The target is a putative excisionase from Hyphomicrobiales.

Target sequence: MDNYKTIVSISEIAHEYGVSRTTIYAEIKAKRLTAKKLGNRTLIRRTDAEAWYAALPDLDTSREAA

Starting antibody Fv, with heavy (HC) and light (LC) chains each numbered sequentially: VH: EVQLQQSGPELVKPGASVKMSCKASGYTSTNAFVNWVKQSHGKSLEWIGRIYVKVDKTFYNQKFKGKATLTVDKSSRTAHMELRSLTSADSALYFCVRRDLDDVYGTAYWGQGTTVTVSS VL: DILLTQSPAILSVSPGERVSFSCRASQSISSVLHWYQQRTNGSPRLVIKYASTLDSGIPSRFSGSGSGTDFTLSINSVESEDIADYYCQQDIGLRSTFGGGTKLEIK

A model of the two together, with the target as the first chain:
């Protein structure tokens, strides 16, 4: 009954990954982050967010390699 | 359904390196993480790192940076972990754990484990 | 790193009793917490995914609850086959961690 949300909002992803909502919108527009629309709402699969975040380029390879 | 087959046990000398494998069978996709987990002497689990297969990108627990190197061969559906500069502290059971990102409710598949024993 | 603290280290109960396992995260992990069972000489197996979703093939006596930082795995009527070590795992970001484990013993 209280299912884990497999579909999340832009605000939830922004909070969980520590990025701005503006960044999330830009990534969706660039089609690097898969999203779906339901009316005016933007819906994102958690696994699509995971794949997107894992594929982001590194700012500093020493940080990611750590 | 996915099954993971890990390479056999390794008995190695201090200072040496070992490279173990984890081969996936059954239906698999490249949109997946392969994780590696250390278990010392039946004790708690330590996450070593993961590789995102699709783009061949690795993420490490800082404790294992410089100790472990993760790679994947997409064509053979085989992931590898190399441990270098072995000491007795590296003697452990090592698991690979696969999670496909195309299955939002899917399970984590665990290999049977590879035992590494660093000689005394 | 997100630290997961499991308590207690050992649970000793009689068959048929209800038991609960605690996992506390050092910061919010939303509901991205998984529970694993590991029997002696076995590989871990997933029991509960995403805090509350039962994995396929796991008996309905198992349940999970919680979000944020406090999580609970429960078995409402313990059976002898449930003797095992239980681990929580957070997987919210790029780097995962496991709790230290809780051993379940049957009196």
């Amino acid at each position: 009954m209280d299912n884990y949300k497999t579909i999340v909002s832009i605000s939830e992803i922004a909070h969980e990954y520590g990025v701005s909502r503006t960044t999330i919108y830009a990534e969706i527009k660039a089609k690097r982050l898969t999203a779906k629309k339901l009316g005016n709402r933007t819906l994102i699969r958690r696994t699509d967010a995971e794949a997107w975040y894992a594929a982001l380029p590194d700012l500093d390879t020493s940080r990611e390699a750590a | 359904e996915v099954q993971l087959q890990q390479s056999g046990p390794e008995l190695v000398k201090p200072g040496a390196s070992v490279k173990m494998s984890c081969k996936a069978s059954g239906y698999t996709s490249t949109n997946a993480f392969v994780n590696w987990v250390k278990q010392s002497h039946g004790k708690s689990l330590e996450w070593i790192g993961r590789i995102y297969v699709k783009v061949d990108k690795t993420f490490y627990n800082q404790k294992f940076k410089g100790k472990a190197t993760l790679t994947v061969d997409k064509s053979s559906r085989t992931a590898h972990m190399e441990l270098r500069s072995l000491t007795s502290a590296d003697s452990a059971l090592y698991f690979c754990v696969r999670r496909d990102l195309d299955d939002v409710y899917g399970t984590a598949y665990w290999g049977q484990g590879t035992t590494v024993t660093v000689s005394s | 790193d997100i630290l997961l603290t499991q308590s207690p280290a050992i649970l000793s109960v009689s068959p048929g009793e209800r038991v609960s396992f605690s996992c506390r995260a050092s910061q919010s992990i939303s509901s991205v917490l998984h529970w694993y069972q590991q029997r002696t000489n076995g590989s871990p197996r997933l029991v509960i995914k995403y805090a509350s979703t039962l994995d396929s093939g796991i008996p309905s006596r198992f349940s999970g609850s919680g979000s944020g930082t406090d999580f609970t795995l429960s078995i409402n009527s313990v059976e002898s086959e449930d003797i095992a070590d239980y681990y929580c795992q957070q997987d919210i970001g790029l780097r995962s961690t496991f709790g230290g484990g809780t051993k379940l013993e049957i009196k």

The structures and binding effects are all a model's predictions, presumably reasonable guesses, and none has been measured.

Round 1 pairs HC Y52F with LC V32A. The tyrosine lies against target A51 and A54, while the valine only grazes target R46. Together the mutations appear neutral for predicted binding, so the starting design remains the current lead. HC F52 keeps both alanine contacts, suggesting that the ring matters more than its hydroxyl. LC A32 makes no lasting contact, and LC S30 loses its hydrogen bond to target E16.

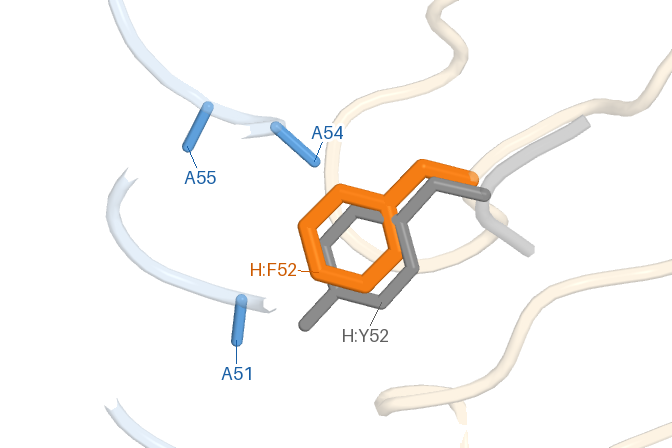
HC Y52F near target A51, A54 and A55, with the old side chain gray, the new one orange and target residues blue. Each close-up shows one of several predicted models, with close polar atoms joined by dashes; the description keeps to bonds found in a majority of the models.

Round 2 tries HC V104P in CDR-H3, where the valine rests against target T6, R45 and T47. Predicted binding rises, and this becomes the current lead. Proline only brushes those residues, so the contacts do not explain the gain. It may stiffen the loop in a useful shape.

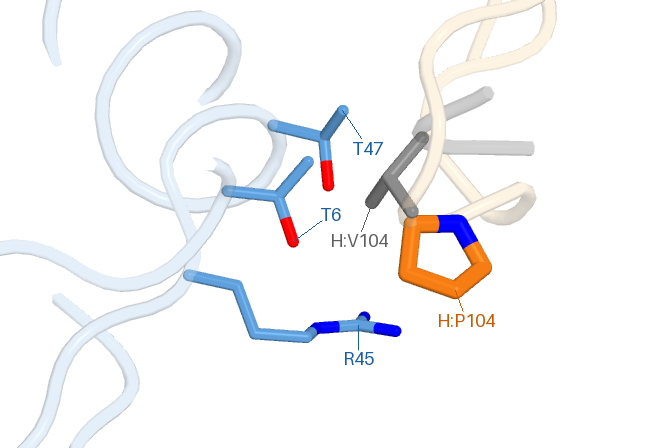
HC V104P with target T6, R45 and T47.

Round 3 makes LC V32R in CDR-L1, replacing a valine just within reach of target E16 and R46. Built into the current lead, the mutation tightens modelled binding and is kept. Arginine forms salt bridges with target E16 and E50 and a hydrogen bond to target Y17. Pairing with these helical glutamates probably outweighs the repulsion from nearby target R46.

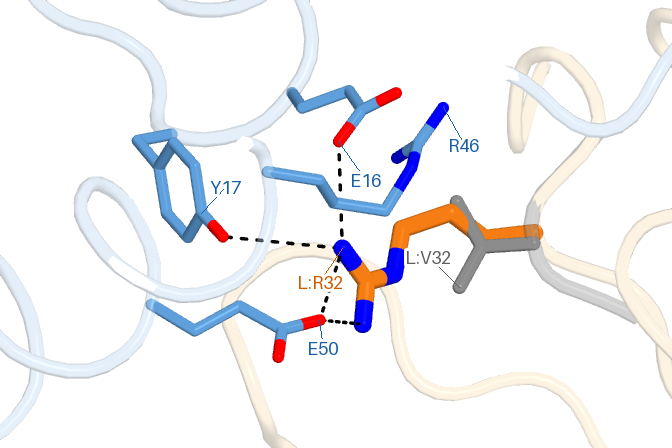
LC V32R with target E16, Y17, R46 and E50.

Round 4 tests LC R32Y, exchanging the arginine that bridges target E16 and E50. In simulations, the variant is predicted to bind less favorably than the current lead and is set aside. The binder shifts, and tyrosine hydrogen-bonds to target E16 and R46 while leaning against R46 and E50. Neutral contacts seem a poor substitute for a positive charge here.

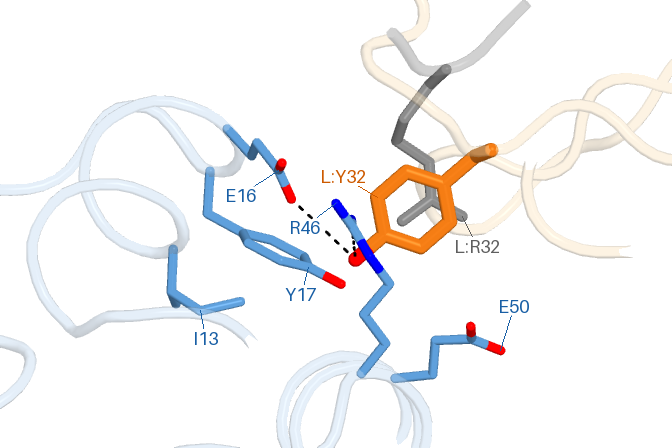
LC R32Y with target I13, E16, Y17, R46 and E50.

Round 5 introduces LC T53Y in CDR-L2, where threonine touches target Y4 and hydrogen-bonds to its backbone. One would expect this variant to bind about as tightly as the current lead, which stays. Tyrosine still contacts target Y4 but gives up the hydrogen bond, plausibly an even trade.

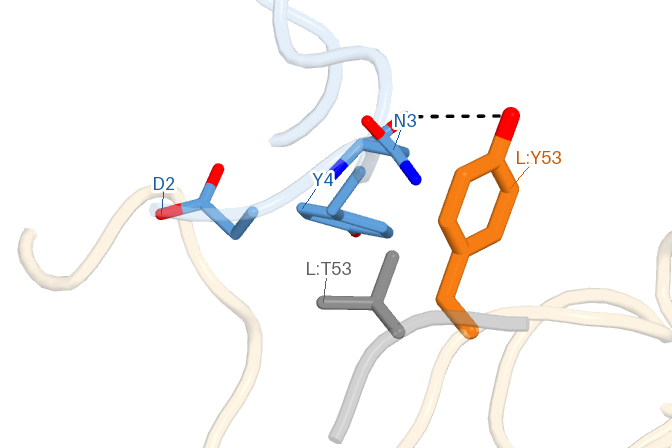
LC T53Y with target D2, N3 and Y4.

Round 6 combines LC S31D with LC T53Y. The serine has no lasting target contact, and the threonine is again the partner of target Y4. The pair appears to boost predicted binding, and both mutations enter the current lead. LC D31 forms a salt bridge with target R46, despite sitting near the like charge of E16, and LC Y53 spreads across target N3, Y4 and K5. Since the tyrosine alone was neutral, the aspartate is the likelier contributor.

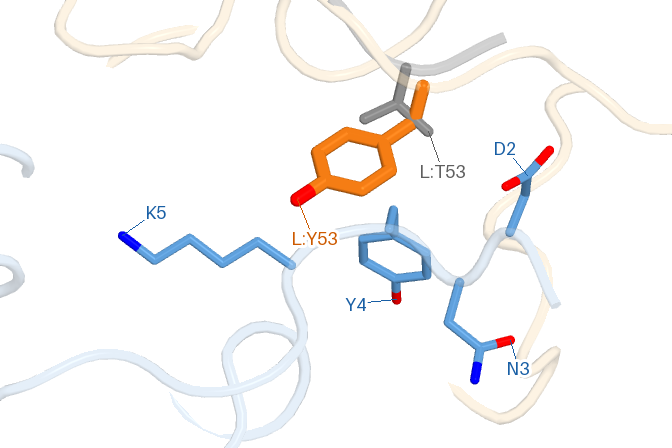
LC T53Y with target D2, N3, Y4 and K5.

Round 7 makes LC G93N in CDR-L3, where glycine skims target E16, Y17 and Y53. Predicted binding drops sharply, and glycine stays. Asparagine makes the same faint contacts, but neighboring LC L94 loses target Y17. The contacts say little about so large a penalty; the loop may need glycine's small size or backbone freedom.

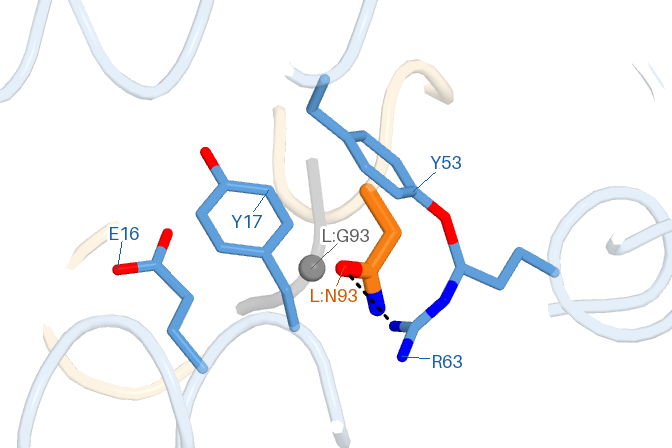
LC G93N with target E16, Y17, Y53 and R63.

Round 8 tries HC F33L in CDR-H1, where the phenylalanine ring sits against target E50 and A54. The mutation greatly loosens modelled binding and is dropped. The model cannot place the binder reliably, so there are no new contacts to read. Perhaps leucine cannot cover this helix face as a flat ring does.

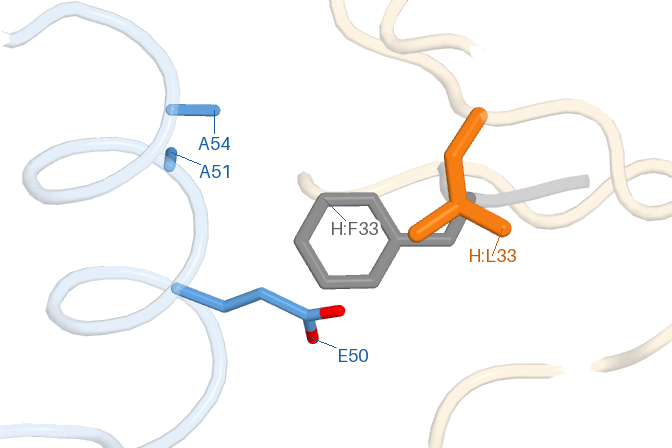
HC F33L with target E50, A51 and A54.

Round 9 makes LC R32A, trimming the side chain paired with target E16 and E50. The variant's computed binding is far less favorable than that of the current lead, and it is discarded. Alanine makes no lasting contact, and the binder shifts. Alanine was tolerated in round 1, but there it replaced a valine that had no salt bridges to lose.

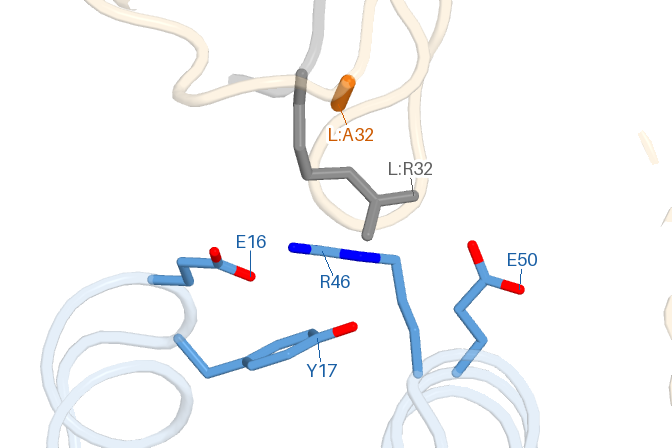
LC R32A with target E16, Y17, R46 and E50.

Round 10 tests HC R99A in CDR-H3, where arginine forms its own salt bridge with target E50. One would expect much weaker binding than with the current lead, so arginine stays. Alanine has no stable partner, and HC Y52 and HC K57 slip off target A55. Target E50 apparently favors a positive partner from each chain.

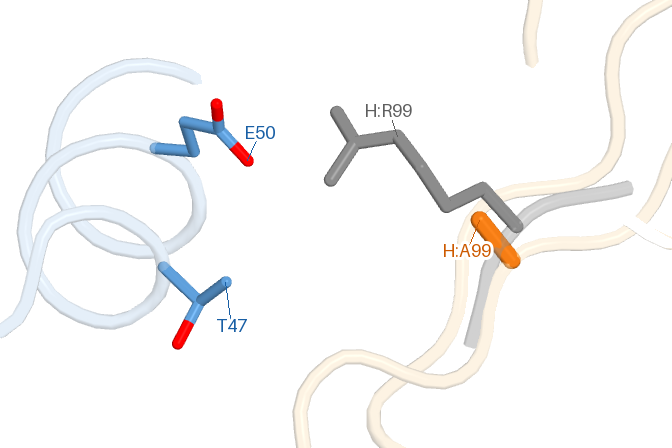
HC R99A with target T47 and E50.

Round 11 combines HC G106L with LC R32P. The glycine has no lasting target contact, while the arginine pairs with target E16 and E50. The combination appears to compromise predicted binding severely and is not kept. The binder shifts, leucine reaches target T47, and proline only grazes target R46. Given round 9, the lost salt bridges could be explanation enough, leaving the leucine's own effect unknown.

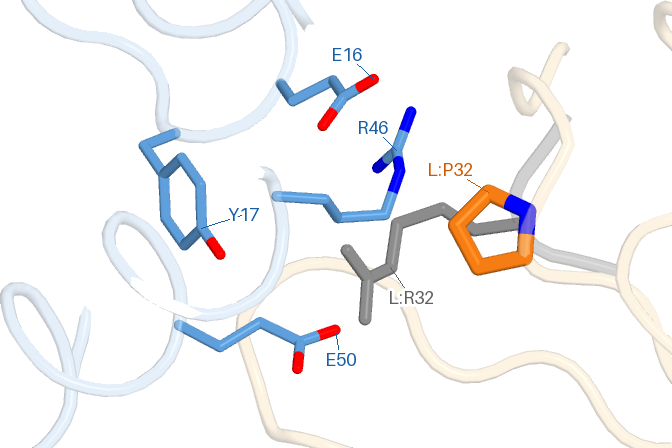
LC R32P with target E16, Y17, R46 and E50.

Round 12 pairs HC F33H with HC Y52V. The phenylalanine covers target E50 and A54, and the tyrosine covers target A51, A54 and A55. Predicted binding falls steeply, and the current lead stands. No reliable arrangement of the complex emerges. Small alanines probably invite broad, hydrophobic rings, which neither polar histidine nor short valine supplies, though the two effects cannot be separated.

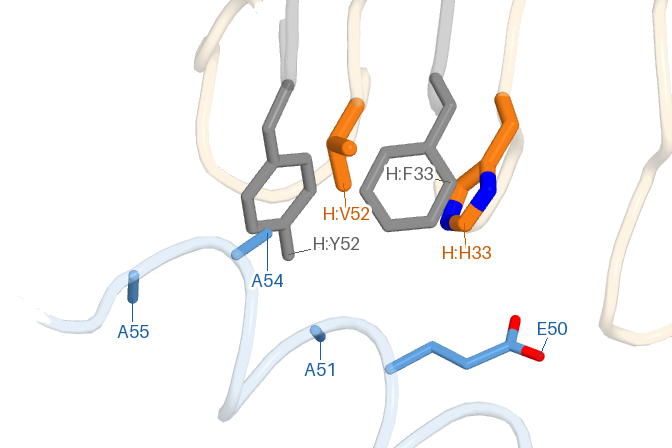
HC F33H and HC Y52V with target E50, A51, A54 and A55.

Round 13 tries LC G93P, at the glycine lightly touching target E16, Y17 and Y53. The mutation greatly loosens modelled binding and is dropped. Proline settles against target Y17 and Y53, but LC I92 loses target E16, LC L94 loses target Y17, and LC D91 comes near the like charge of target E50. As with asparagine, replacing glycine seems to disturb its neighbors.

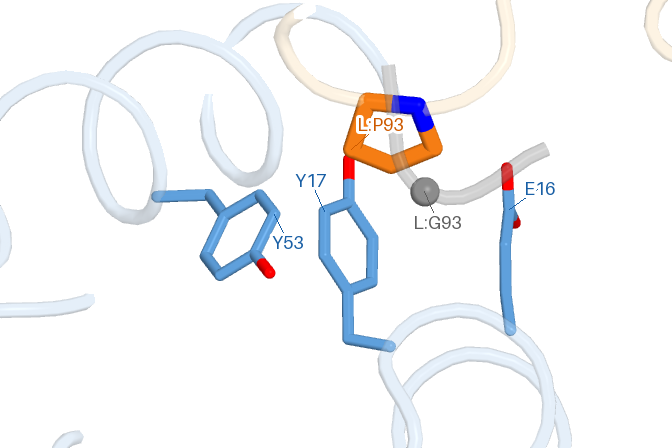
LC G93P with target E16, Y17 and Y53.

Round 14 makes HC Y105H in CDR-H3, where the tyrosine has no lasting target contact in the current lead. In simulations, the variant is predicted to bind about as favorably and is not adopted. Histidine picks up target D2, but a contact so near the end of the chain probably adds little.

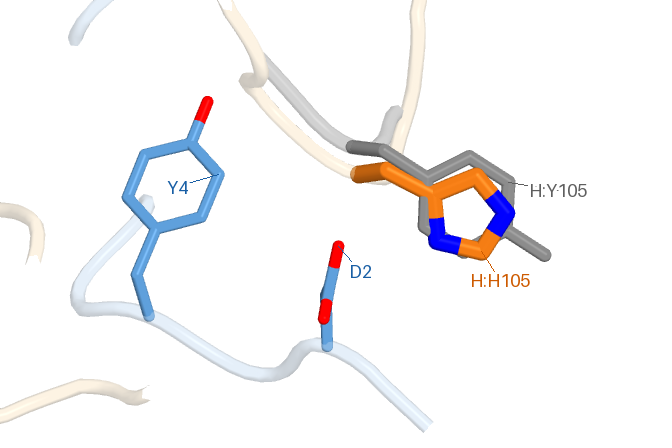
HC Y105H with target D2 and Y4.

Round 15 tests the reversion LC Y53T, replacing the ring that lies across target N3, Y4 and K5. One would expect binding about as tight as with the current lead, which keeps its tyrosine. Threonine touches only target Y4. The extra coverage thus seems dispensable, pointing to LC D31 as the source of the round 6 gain.

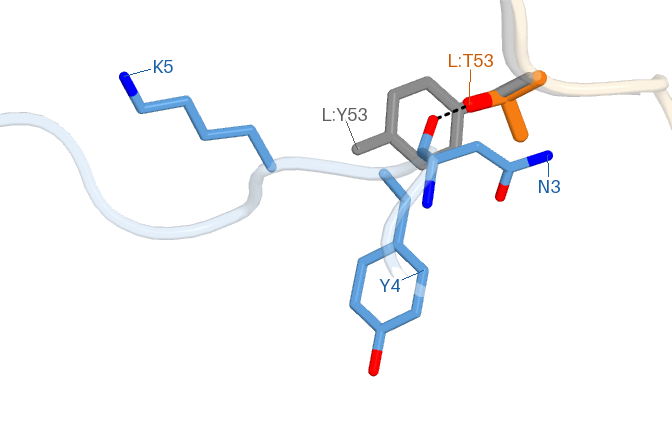
LC Y53T with target N3, Y4 and K5.

Round 16 combines HC L101T with LC S28H. The leucine, in CDR-H3, nestles against target T47 and A51 and hydrogen-bonds to T47 through its backbone; the serine only brushes target H15. The pair appears to compromise predicted binding badly and is set aside. The model finds no dependable placement for the binder. Losing leucine's hydrophobic bulk is the likelier cause, but neither mutation is tested alone.

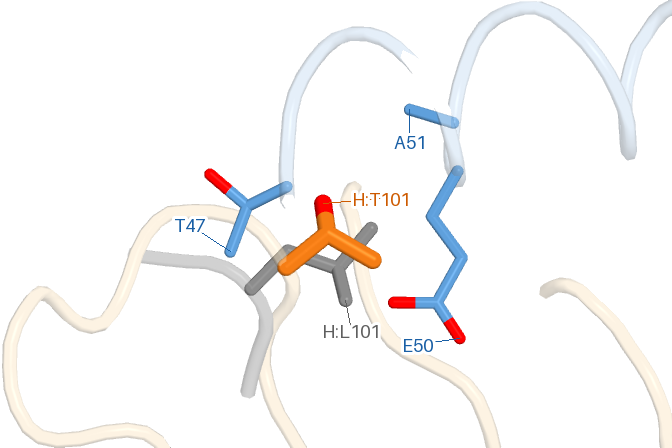
HC L101T with target T47, E50 and A51.

The best design is the round 6 lead, carrying HC V104P, LC S31D, LC V32R and LC T53Y. Its predicted binding is far better than that of the start, with moderate confidence in the modelled interface.

Final sequence: VH: EVQLQQSGPELVKPGASVKMSCKASGYTSTNAFVNWVKQSHGKSLEWIGRIYVKVDKTFYNQKFKGKATLTVDKSSRTAHMELRSLTSADSALYFCVRRDLDDPYGTAYWGQGTTVTVSS VL: DILLTQSPAILSVSPGERVSFSCRASQSISDRLHWYQQRTNGSPRLVIKYASYLDSGIPSRFSGSGSGTDFTLSINSVESEDIADYYCQQDIGLRSTFGGGTKLEIK

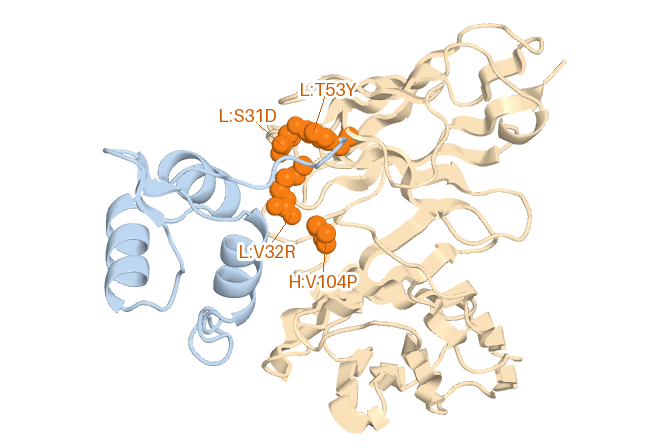
The final complex, with the target pale blue, the binder pale orange and the side chains that differ from the start as orange spheres.

For this target, the predictions favor matched charges beside a hydrophobic cover. Arginines at LC 32 and HC 99 pair with target E50, the former also reaching target E16, while aspartate at LC 31 meets target R46. The alanine-rich helix face of target A51, A54 and A55 suits phenylalanine at HC 33, an aromatic ring at HC 52 and probably leucine at HC 101. Proline is favored at HC 104, and glycine at LC 93 appears to keep LC I92 and LC L94 against the target. LC 53 and HC 105, facing the target's N-terminal stretch, tolerate the alternatives tried. The predictions argue against neutralizing either arginine, replacing LC G93, or putting smaller or more polar side chains over the target's alanines.